# Fitting a nanobody to a Streptomycetaceae permease

How does a binder grip a surface where acidic, basic and oily side chains lie side by side? Covering the oily groups sheds water favorably, but burying a nearby charge without a partner is costly. That is the problem posed by this site on a permease from Streptomycetaceae, whose sequence here may be a single domain. Nothing has been measured: the structures and the effects on binding are all computed.

Target: MEDPGPRAVYLLFSEPTRPFGDDPTLDFLVKARGQWVAIETLVRTWDGDGLDTFLSSLAEDFRGWEGSRAWRSLERDLTLSAEHRPGGYVQVTWGIHDRPPSEEWHFETTTVHAAGEEMRNLAAEFRTFLTSTVE

Starting nanobody: QVQLVESGGALVQPGGSLRLSCAASGFTVSDYITRWYRQAPGKEREWVAGMPSDPTRTSYEDSVKGRFTISRDDARNTVYLQMNSLKPEDTAVYYCNVDMGEQYWGQGTQVTVSS

A model of the two together, with the target as the first chain:
Amino acid sequence: MEDPGPRAVYLLFSEPTRPFGDDPTLDFLVKARGQWVAIETLVRTWDGDGLDTFLSSLAEDFRGWEGSRAWRSLERDLTLSAEHRPGGYVQVTWGIHDRPPSEEWHFETTTVHAAGEEMRNLAAEFRTFLTSTVE
Amino acid sequence: QVQLVESGGALVQPGGSLRLSCAASGFTVSDYITRWYRQAPGKEREWVAGMPSDPTRTSYEDSVKGRFTISRDDARNTVYLQMNSLKPEDTAVYYCNVDMGEQYWGQGTQVTVSS
């Protein structure tokens, strides 16, 4: 019998690189994978655009906030929107976007994290990722 | 058609100042990362300064920090490099660059610092 619910989509972040050497440009790959999803794109940032700091700030506010908090990469290749949910959860909506100037499509997927420890772990993982460069 | 045109290069004495301009057409400069590079004779092109879309997040190569300032005039679609306290080692052709997924370069403008 066919599974009636949506199949999981997961995100993989890899290959942080500095394509211009001493310039603060930091690139990485993001892949979205699932049964019906295969997307891969390059995300270009200015020293990570504070993604790790943004995630850390969400973890620090584990008791919650009102509305949505947003982050975007420099050229909007990648976007995050975070909402604190009742019961101590953070819902993060990840956006992967067609590269400007065309911007003809985008893809969104949502992950859910416990507000305290899981958010801190996510922030720490991204801090490590953004400070490690391939070769 | 994307085009970058640098101007303002000149011969100046050590300690002098210059302002370089990079006039952009075919795109909105504030939507992208813009950079200044330079290339001295017999050397590889080196990054000097950069400005992302957020003009408060500028960055500089160590040897020019405190002396050079990158800025932008959105109404004129133009990027500037203010160069103060110029030294002979600043002598180079200065290039404007924009990163739109592909790299676009101007033709360069010559700066010569000599007594």

Numbering runs sequentially along each chain and follows no antibody scheme. Every edit is to the nanobody, usually in its binding loops, the CDRs. Each design is compared with the parent, meaning the best design so far. The starting nanobody has no reliably modelled position on the target.

## CDR2 and its neighboring loops

What happens when T58A trims a CDR2 threonine to alanine?

Prediction: Binding is expected to stay about the same. The edit removes a hydroxyl and a methyl group, but neither version settles on the target, so there are no contacts to compare. Thr58 stays.

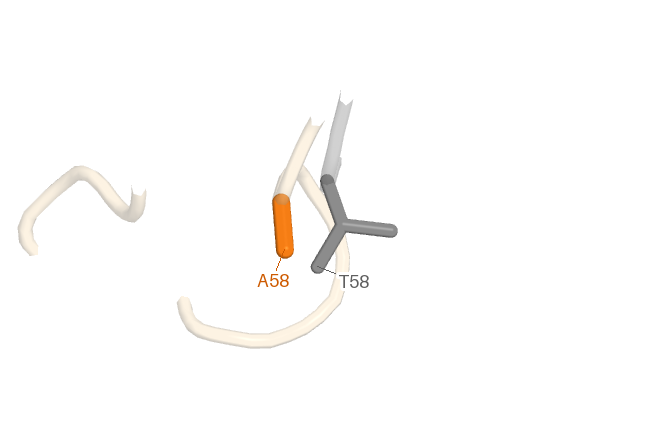
T58A, with no target residue near enough to draw; close-ups show the old side chain in gray, the new one in orange and target residues in blue. Each close-up shows one of several predicted models, with close polar atoms joined by dashes; the text goes by what most predictions agree on, which may be fewer bonds.

How does M51L fare, exchanging a flexible CDR2 methionine for branched leucine?

Prediction: The modelled interaction is essentially unchanged. Both side chains are oily and similar in size, and the placement of the nanobody remains uncertain. The parent keeps Met51.

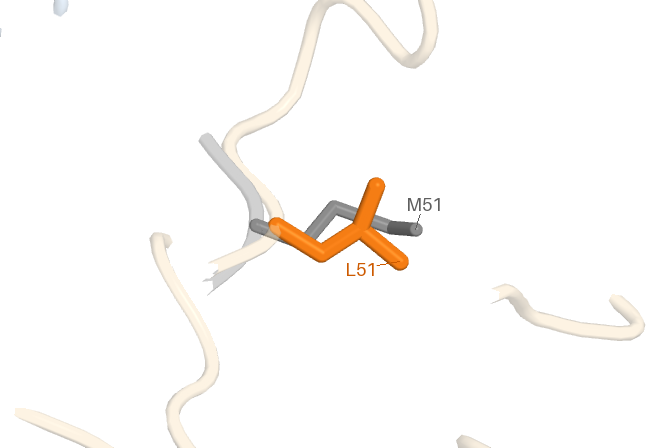
M51L, with no target residue close enough to appear.

What about S59D/D99G, which adds an acid to CDR2 and removes one from CDR3?

Prediction: This design comes out behind in the prediction. Neither it nor the parent docks convincingly, so contacts cannot explain the loss or assign it to either edit. Both are dropped.

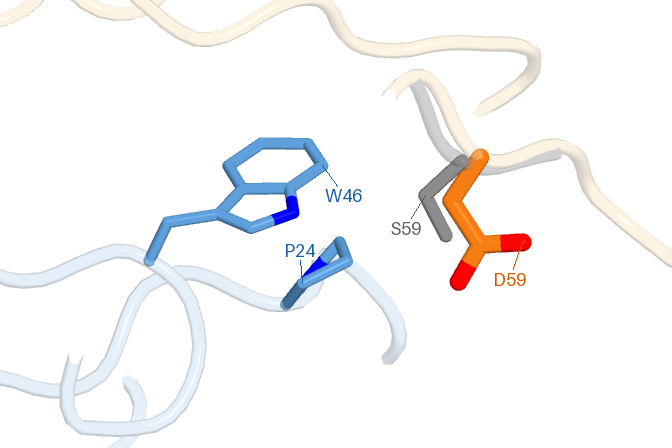
S59D beside the target's Pro24 and Trp46.

Suppose the same acid accompanies a larger, aromatic CDR1 residue, in I33F/S59D?

Prediction: Predicted affinity decreases, again without a dependable pose. Asp59 is common to this design and the previous one, which makes it a suspect, but it is never tested alone. The parent is unchanged.

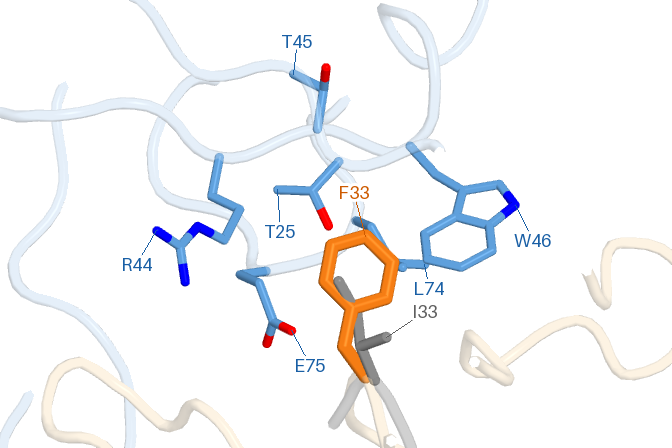
I33F among target residues including Arg44, Trp46, Leu74 and Glu75.

What does P52G do, replacing a rigid CDR2 proline with glycine?

Prediction: The edit is predicted to boost binding greatly, and a well-defined complex appears. Gly52 itself only grazes the target's Leu74 and Glu75, so the benefit is probably indirect. Glycine takes up little room and allows backbone angles that proline forbids, which may let its neighbors reach their partners.

The nanobody's Ser53 now hydrogen-bonds to the target's Glu75, while its Asp54, Arg57 and Asp99 form salt bridges with the target's Arg72, Asp49 and Arg44, respectively. This design becomes the parent.

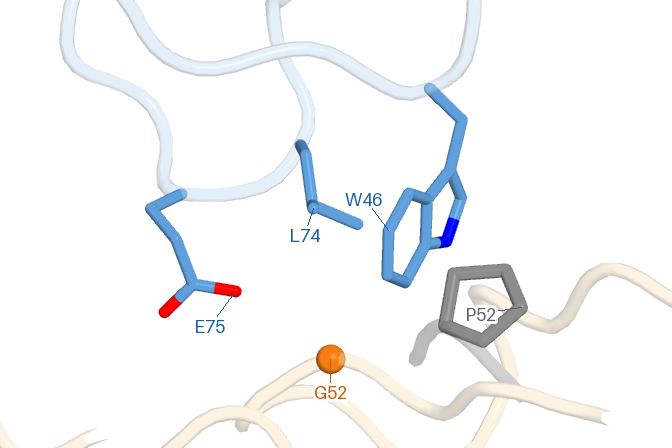
P52G next to the target's Trp46, Leu74 and Glu75.

## Around the target's Arg72, Leu74 and Glu75

How does the interface respond to I33H/S53W, which brings rings into CDR1 and CDR2?

Prediction: The modelled interaction gets much weaker. In the parent, Ile33 nestles against the target's Arg44, Trp46, Leu74 and Glu75, and Ser53 hydrogen-bonds to that glutamate. With the edits, the pose becomes unreliable. Histidine puts a polar ring where an oily branch fits, and tryptophan is far bulkier than serine, so either could be responsible. Neither is kept.

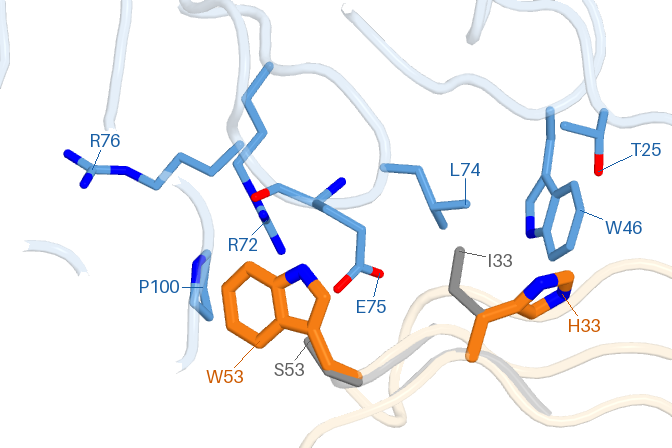
I33H/S53W overlaid on the parent's pose, near target residues including Trp46, Arg72, Leu74 and Glu75.

What follows from R57T, which puts a short, neutral side chain in place of a CDR2 arginine?

Prediction: Predicted binding is far weaker. Besides its salt bridge to the target's Asp49, the nanobody's Arg57 hydrogen-bonds to the backbone of the target's Arg72 and lies against Arg72 and Leu74. Threonine retains only the Leu74 contact. Those lost interactions apparently outweigh any relief from separating two positive charges, and Arg57 stays.

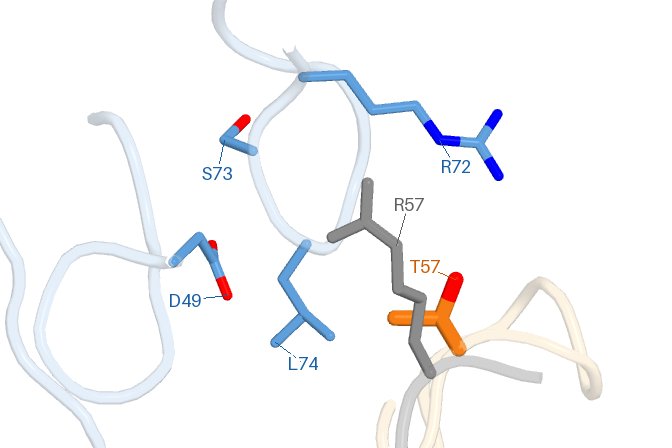
R57T with the target's Asp49, Arg72, Ser73 and Leu74.

And G52F, which places a phenyl ring at the CDR2 glycine?

Prediction: Predicted affinity falls sharply. The light touch of Gly52 on the target's Leu74 and Glu75 gives way to a complex with no settled arrangement. Since proline and phenylalanine both fare poorly here, the position seems to need glycine's small size, its backbone freedom or both. The glycine remains.

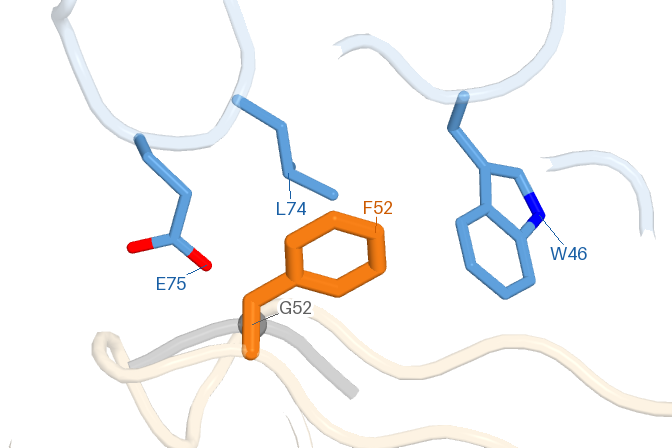
G52F beside the target's Trp46, Leu74 and Glu75.

How does a longer polar side chain than threonine do at position 57, in R57Q?

Prediction: It comes out far behind the parent in the prediction, and no trustworthy pose remains. Glutamine can donate hydrogen bonds, but it is shorter than arginine and has no charge to offer the target's Asp49. Together with the threonine result, this suggests that arginine's reach and charged tip matter. The edit is discarded.

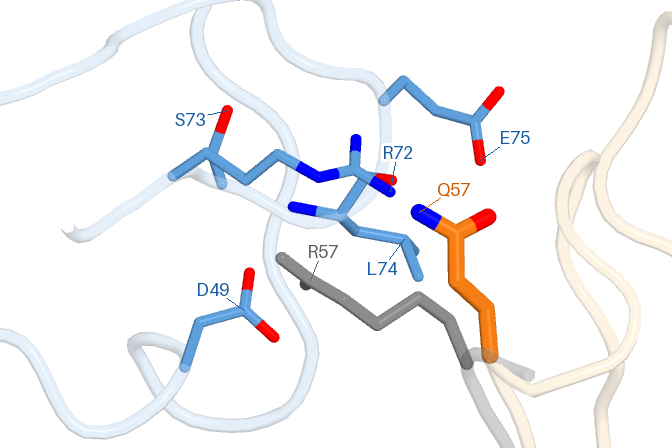
R57Q laid onto the parent's pose, with target residues including Asp49, Arg72 and Leu74.

What is the effect of D54G, which removes an acidic side chain from CDR2?

Prediction: The edit is predicted to diminish binding greatly. The nanobody's Asp54 pairs with the target's Arg72, whereas glycine makes no lasting contact. Losing the salt bridge is the likeliest cause, though a looser loop may contribute. Asp54 is retained.

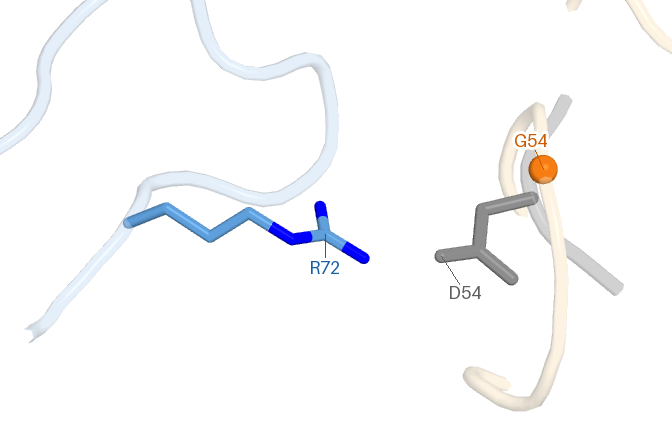
D54G opposite the target's Arg72.

What if D54K reverses that charge instead?

Prediction: The modelled interaction again becomes much weaker, and this time the docking is uncertain too. Lysine would present a positive charge to the target's Arg72, replacing attraction with repulsion. Both substitutions point to a preference for an acid here, and the parent stands.

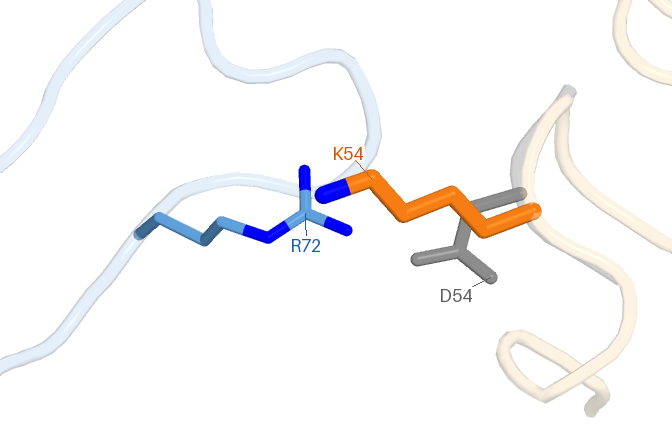
D54K superimposed on the parent's pose, with the target's Arg72.

Next door in CDR2, what comes of S53G?

Prediction: Predicted affinity decreases steeply. Ser53 hydrogen-bonds to the target's Glu75 through both backbone and side chain, while Gly53 merely brushes Leu74. The nanobody's Arg57 also stops resting against the target's Arg72. The lost bonds may count, but so may flexibility: consecutive glycines could make the loop costly to hold in one shape. The edit is not carried forward.

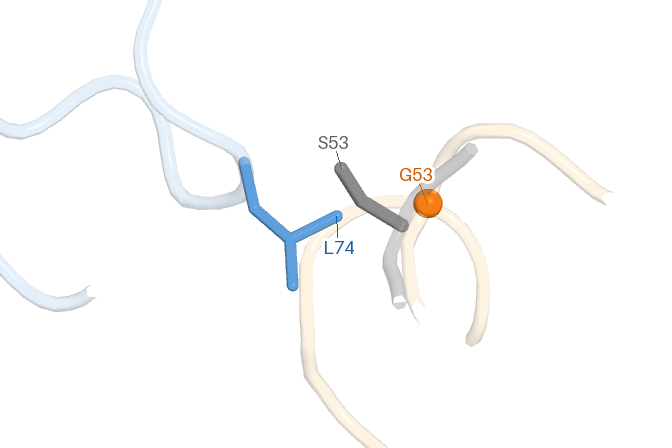
S53G near the target's Leu74, with the parent laid onto the new pose.

## Around the target's Arg44 and Trp46

What does D99F do, trading a CDR3 acid for an aromatic ring?

Prediction: Binding is predicted to be much weaker. The salt bridge from the nanobody's Asp99 to the target's Arg44 is no longer possible, and the complex loses its defined pose. Phenylalanine can stack on arginine, but here it apparently cannot stand in for an opposite charge. Asp99 stays.

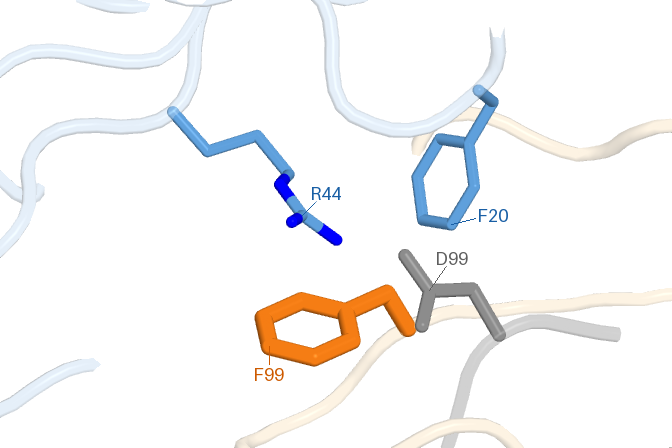
D99F with the target's Phe20 and Arg44.

How about adding oily bulk to both CDR1 and CDR2 with I33F/T58L?

Prediction: This design lands far behind in the prediction, with no secure placement. In the parent, Thr58 just skims the target's Trp46, while Ile33 fits against Trp46, Arg44, Leu74 and Glu75. Crowding at position 33 is plausible, since every design with a ring there loses ground. Each also carries a second edit, however, so the cause stays open. Both edits are dropped.

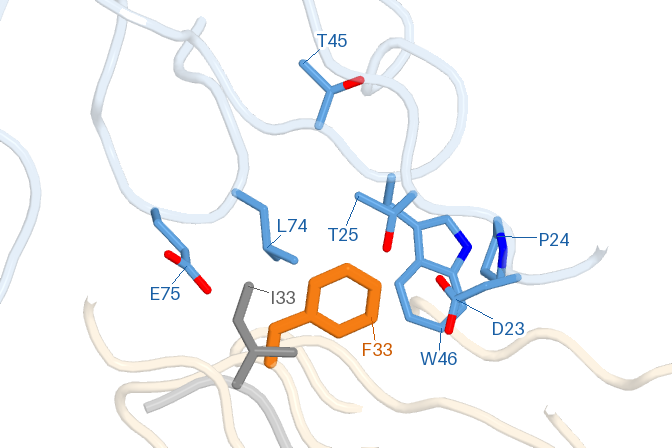
I33F among target residues including Thr25, Trp46, Leu74 and Glu75.

What happens with S30R/S53P, an arginine in CDR1 and a proline in CDR2?

Prediction: The modelled interaction gets stronger. Neither serine nor arginine at position 30 holds a steady contact. Pro53 gives up the hydrogen bonds to the target's Glu75 and only grazes Leu74. Elsewhere, the nanobody's Tyr32 comes to rest on the target's Pro101, while its Arg57 stops packing against the target's Arg72.

Position 53 loses the same contacts as in S53G, yet the outcome is opposite, so those hydrogen bonds look dispensable. Proline may hold the loop in a useful shape where glycine loosens it, although Arg30 could contribute from a distance. Neither edit can be credited alone, and both enter the new parent.

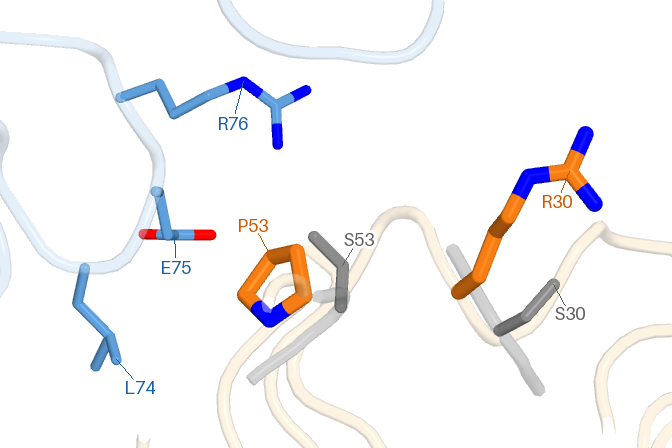
S53P/S30R, with the target's Leu74, Glu75 and Arg76.

What about S59I, which swaps a small polar CDR2 residue for a branched, oily one?

Prediction: Predicted affinity increases. Ser59 scarcely reaches the target's Pro24 and Trp46, whereas isoleucine sits against both rings, probably shielding more nonpolar surface from water. The nanobody's framework residue Tyr37 also gains a hydrogen bond to the target's Asp23. An oily setting would fit the poorer showing of the Asp59 designs as well, though those carry other edits. This design becomes the parent.

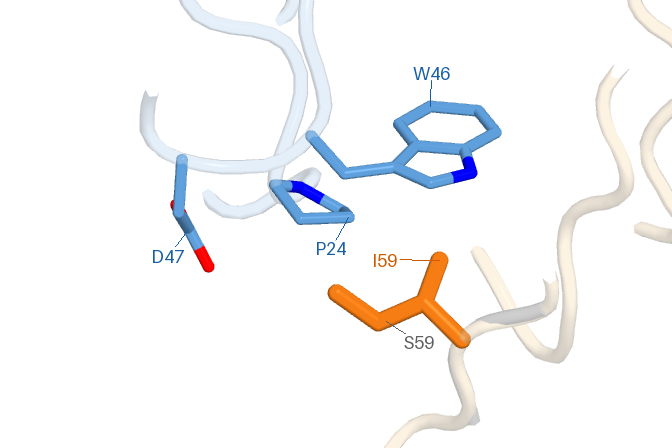
S59I beside the target's Pro24, Trp46 and Asp47.

How does R35Q fare, making a CDR1 arginine shorter and neutral?

Prediction: The edit is predicted to diminish binding. The nanobody's Arg35 lies against the target's Phe20 and Trp46, forms a salt bridge with Asp23 and hydrogen-bonds to Thr25. Glutamine keeps only a faint contact with Trp46, and the nanobody's Tyr32 leaves the target's Pro101. Arginine seems to earn its place despite the like charge of the target's nearby Arg44, so it stays.

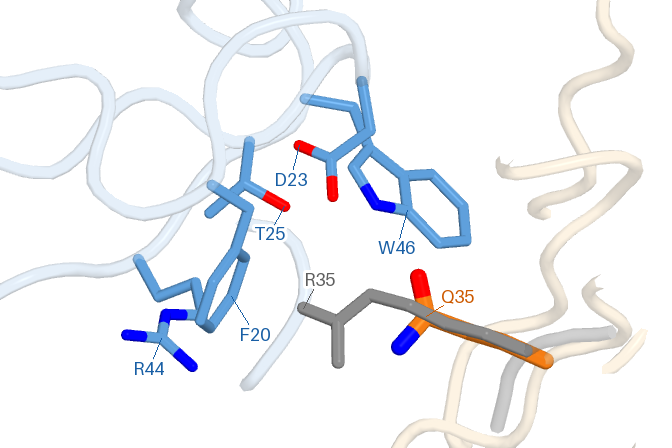
R35Q with the target's Phe20, Asp23, Thr25, Arg44 and Trp46.

## What this target wants

The best design overall carries S30R/P52G/S53P/S59I. It has a confidently modelled interface and is predicted to bind far more strongly than the starting nanobody.

Final nanobody: QVQLVESGGALVQPGGSLRLSCAASGFTVRDYITRWYRQAPGKEREWVAGMGPDPTRTIYEDSVKGRFTISRDDARNTVYLQMNSLKPEDTAVYYCNVDMGEQYWGQGTQVTVSS

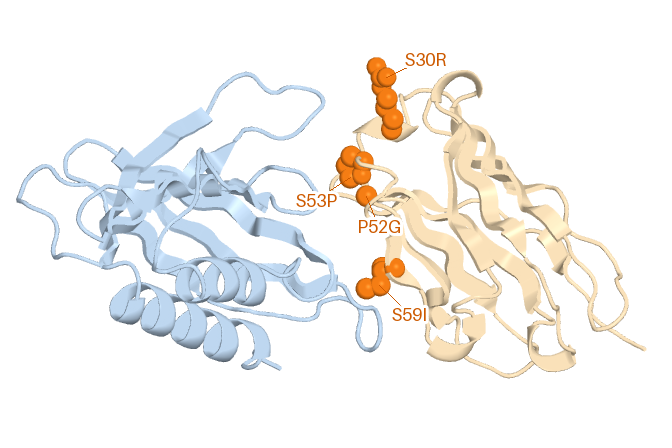
The whole final complex, with the target in pale blue, the nanobody in pale orange and side chains that differ from the start as orange spheres.

The predictions favor a CDR2 with glycine at position 52, the edit that first yields a defined complex. Beside it they favor Pro53, at least in company with Arg30.

They also favor well-placed charges. The nanobody needs acids at 54 and 99, facing the target's Arg72 and Arg44. It needs arginine at 35, reaching the target's Asp23 and Thr25, and at 57, where the final model keeps the hydrogen bond to the target's Arg72 backbone and the Leu74 contact but no longer shows the Asp49 salt bridge.

Branched, oily side chains suit positions 33 and 59, both against the target's Trp46. Around them, the nanobody's Tyr37 and Trp47 meet the target's Asp23, its Asp31 and Tyr32 cover Pro101, and its Gln103 rests on Phe20, though none of these supporting residues is tested by an edit.

The predictions argue against proline or bulk at 52, glycine at 53, and removing the charge at 35, 54, 57 or 99. More tentatively, because the evidence comes from paired edits, they disfavor rings at 33 and an acid at 59.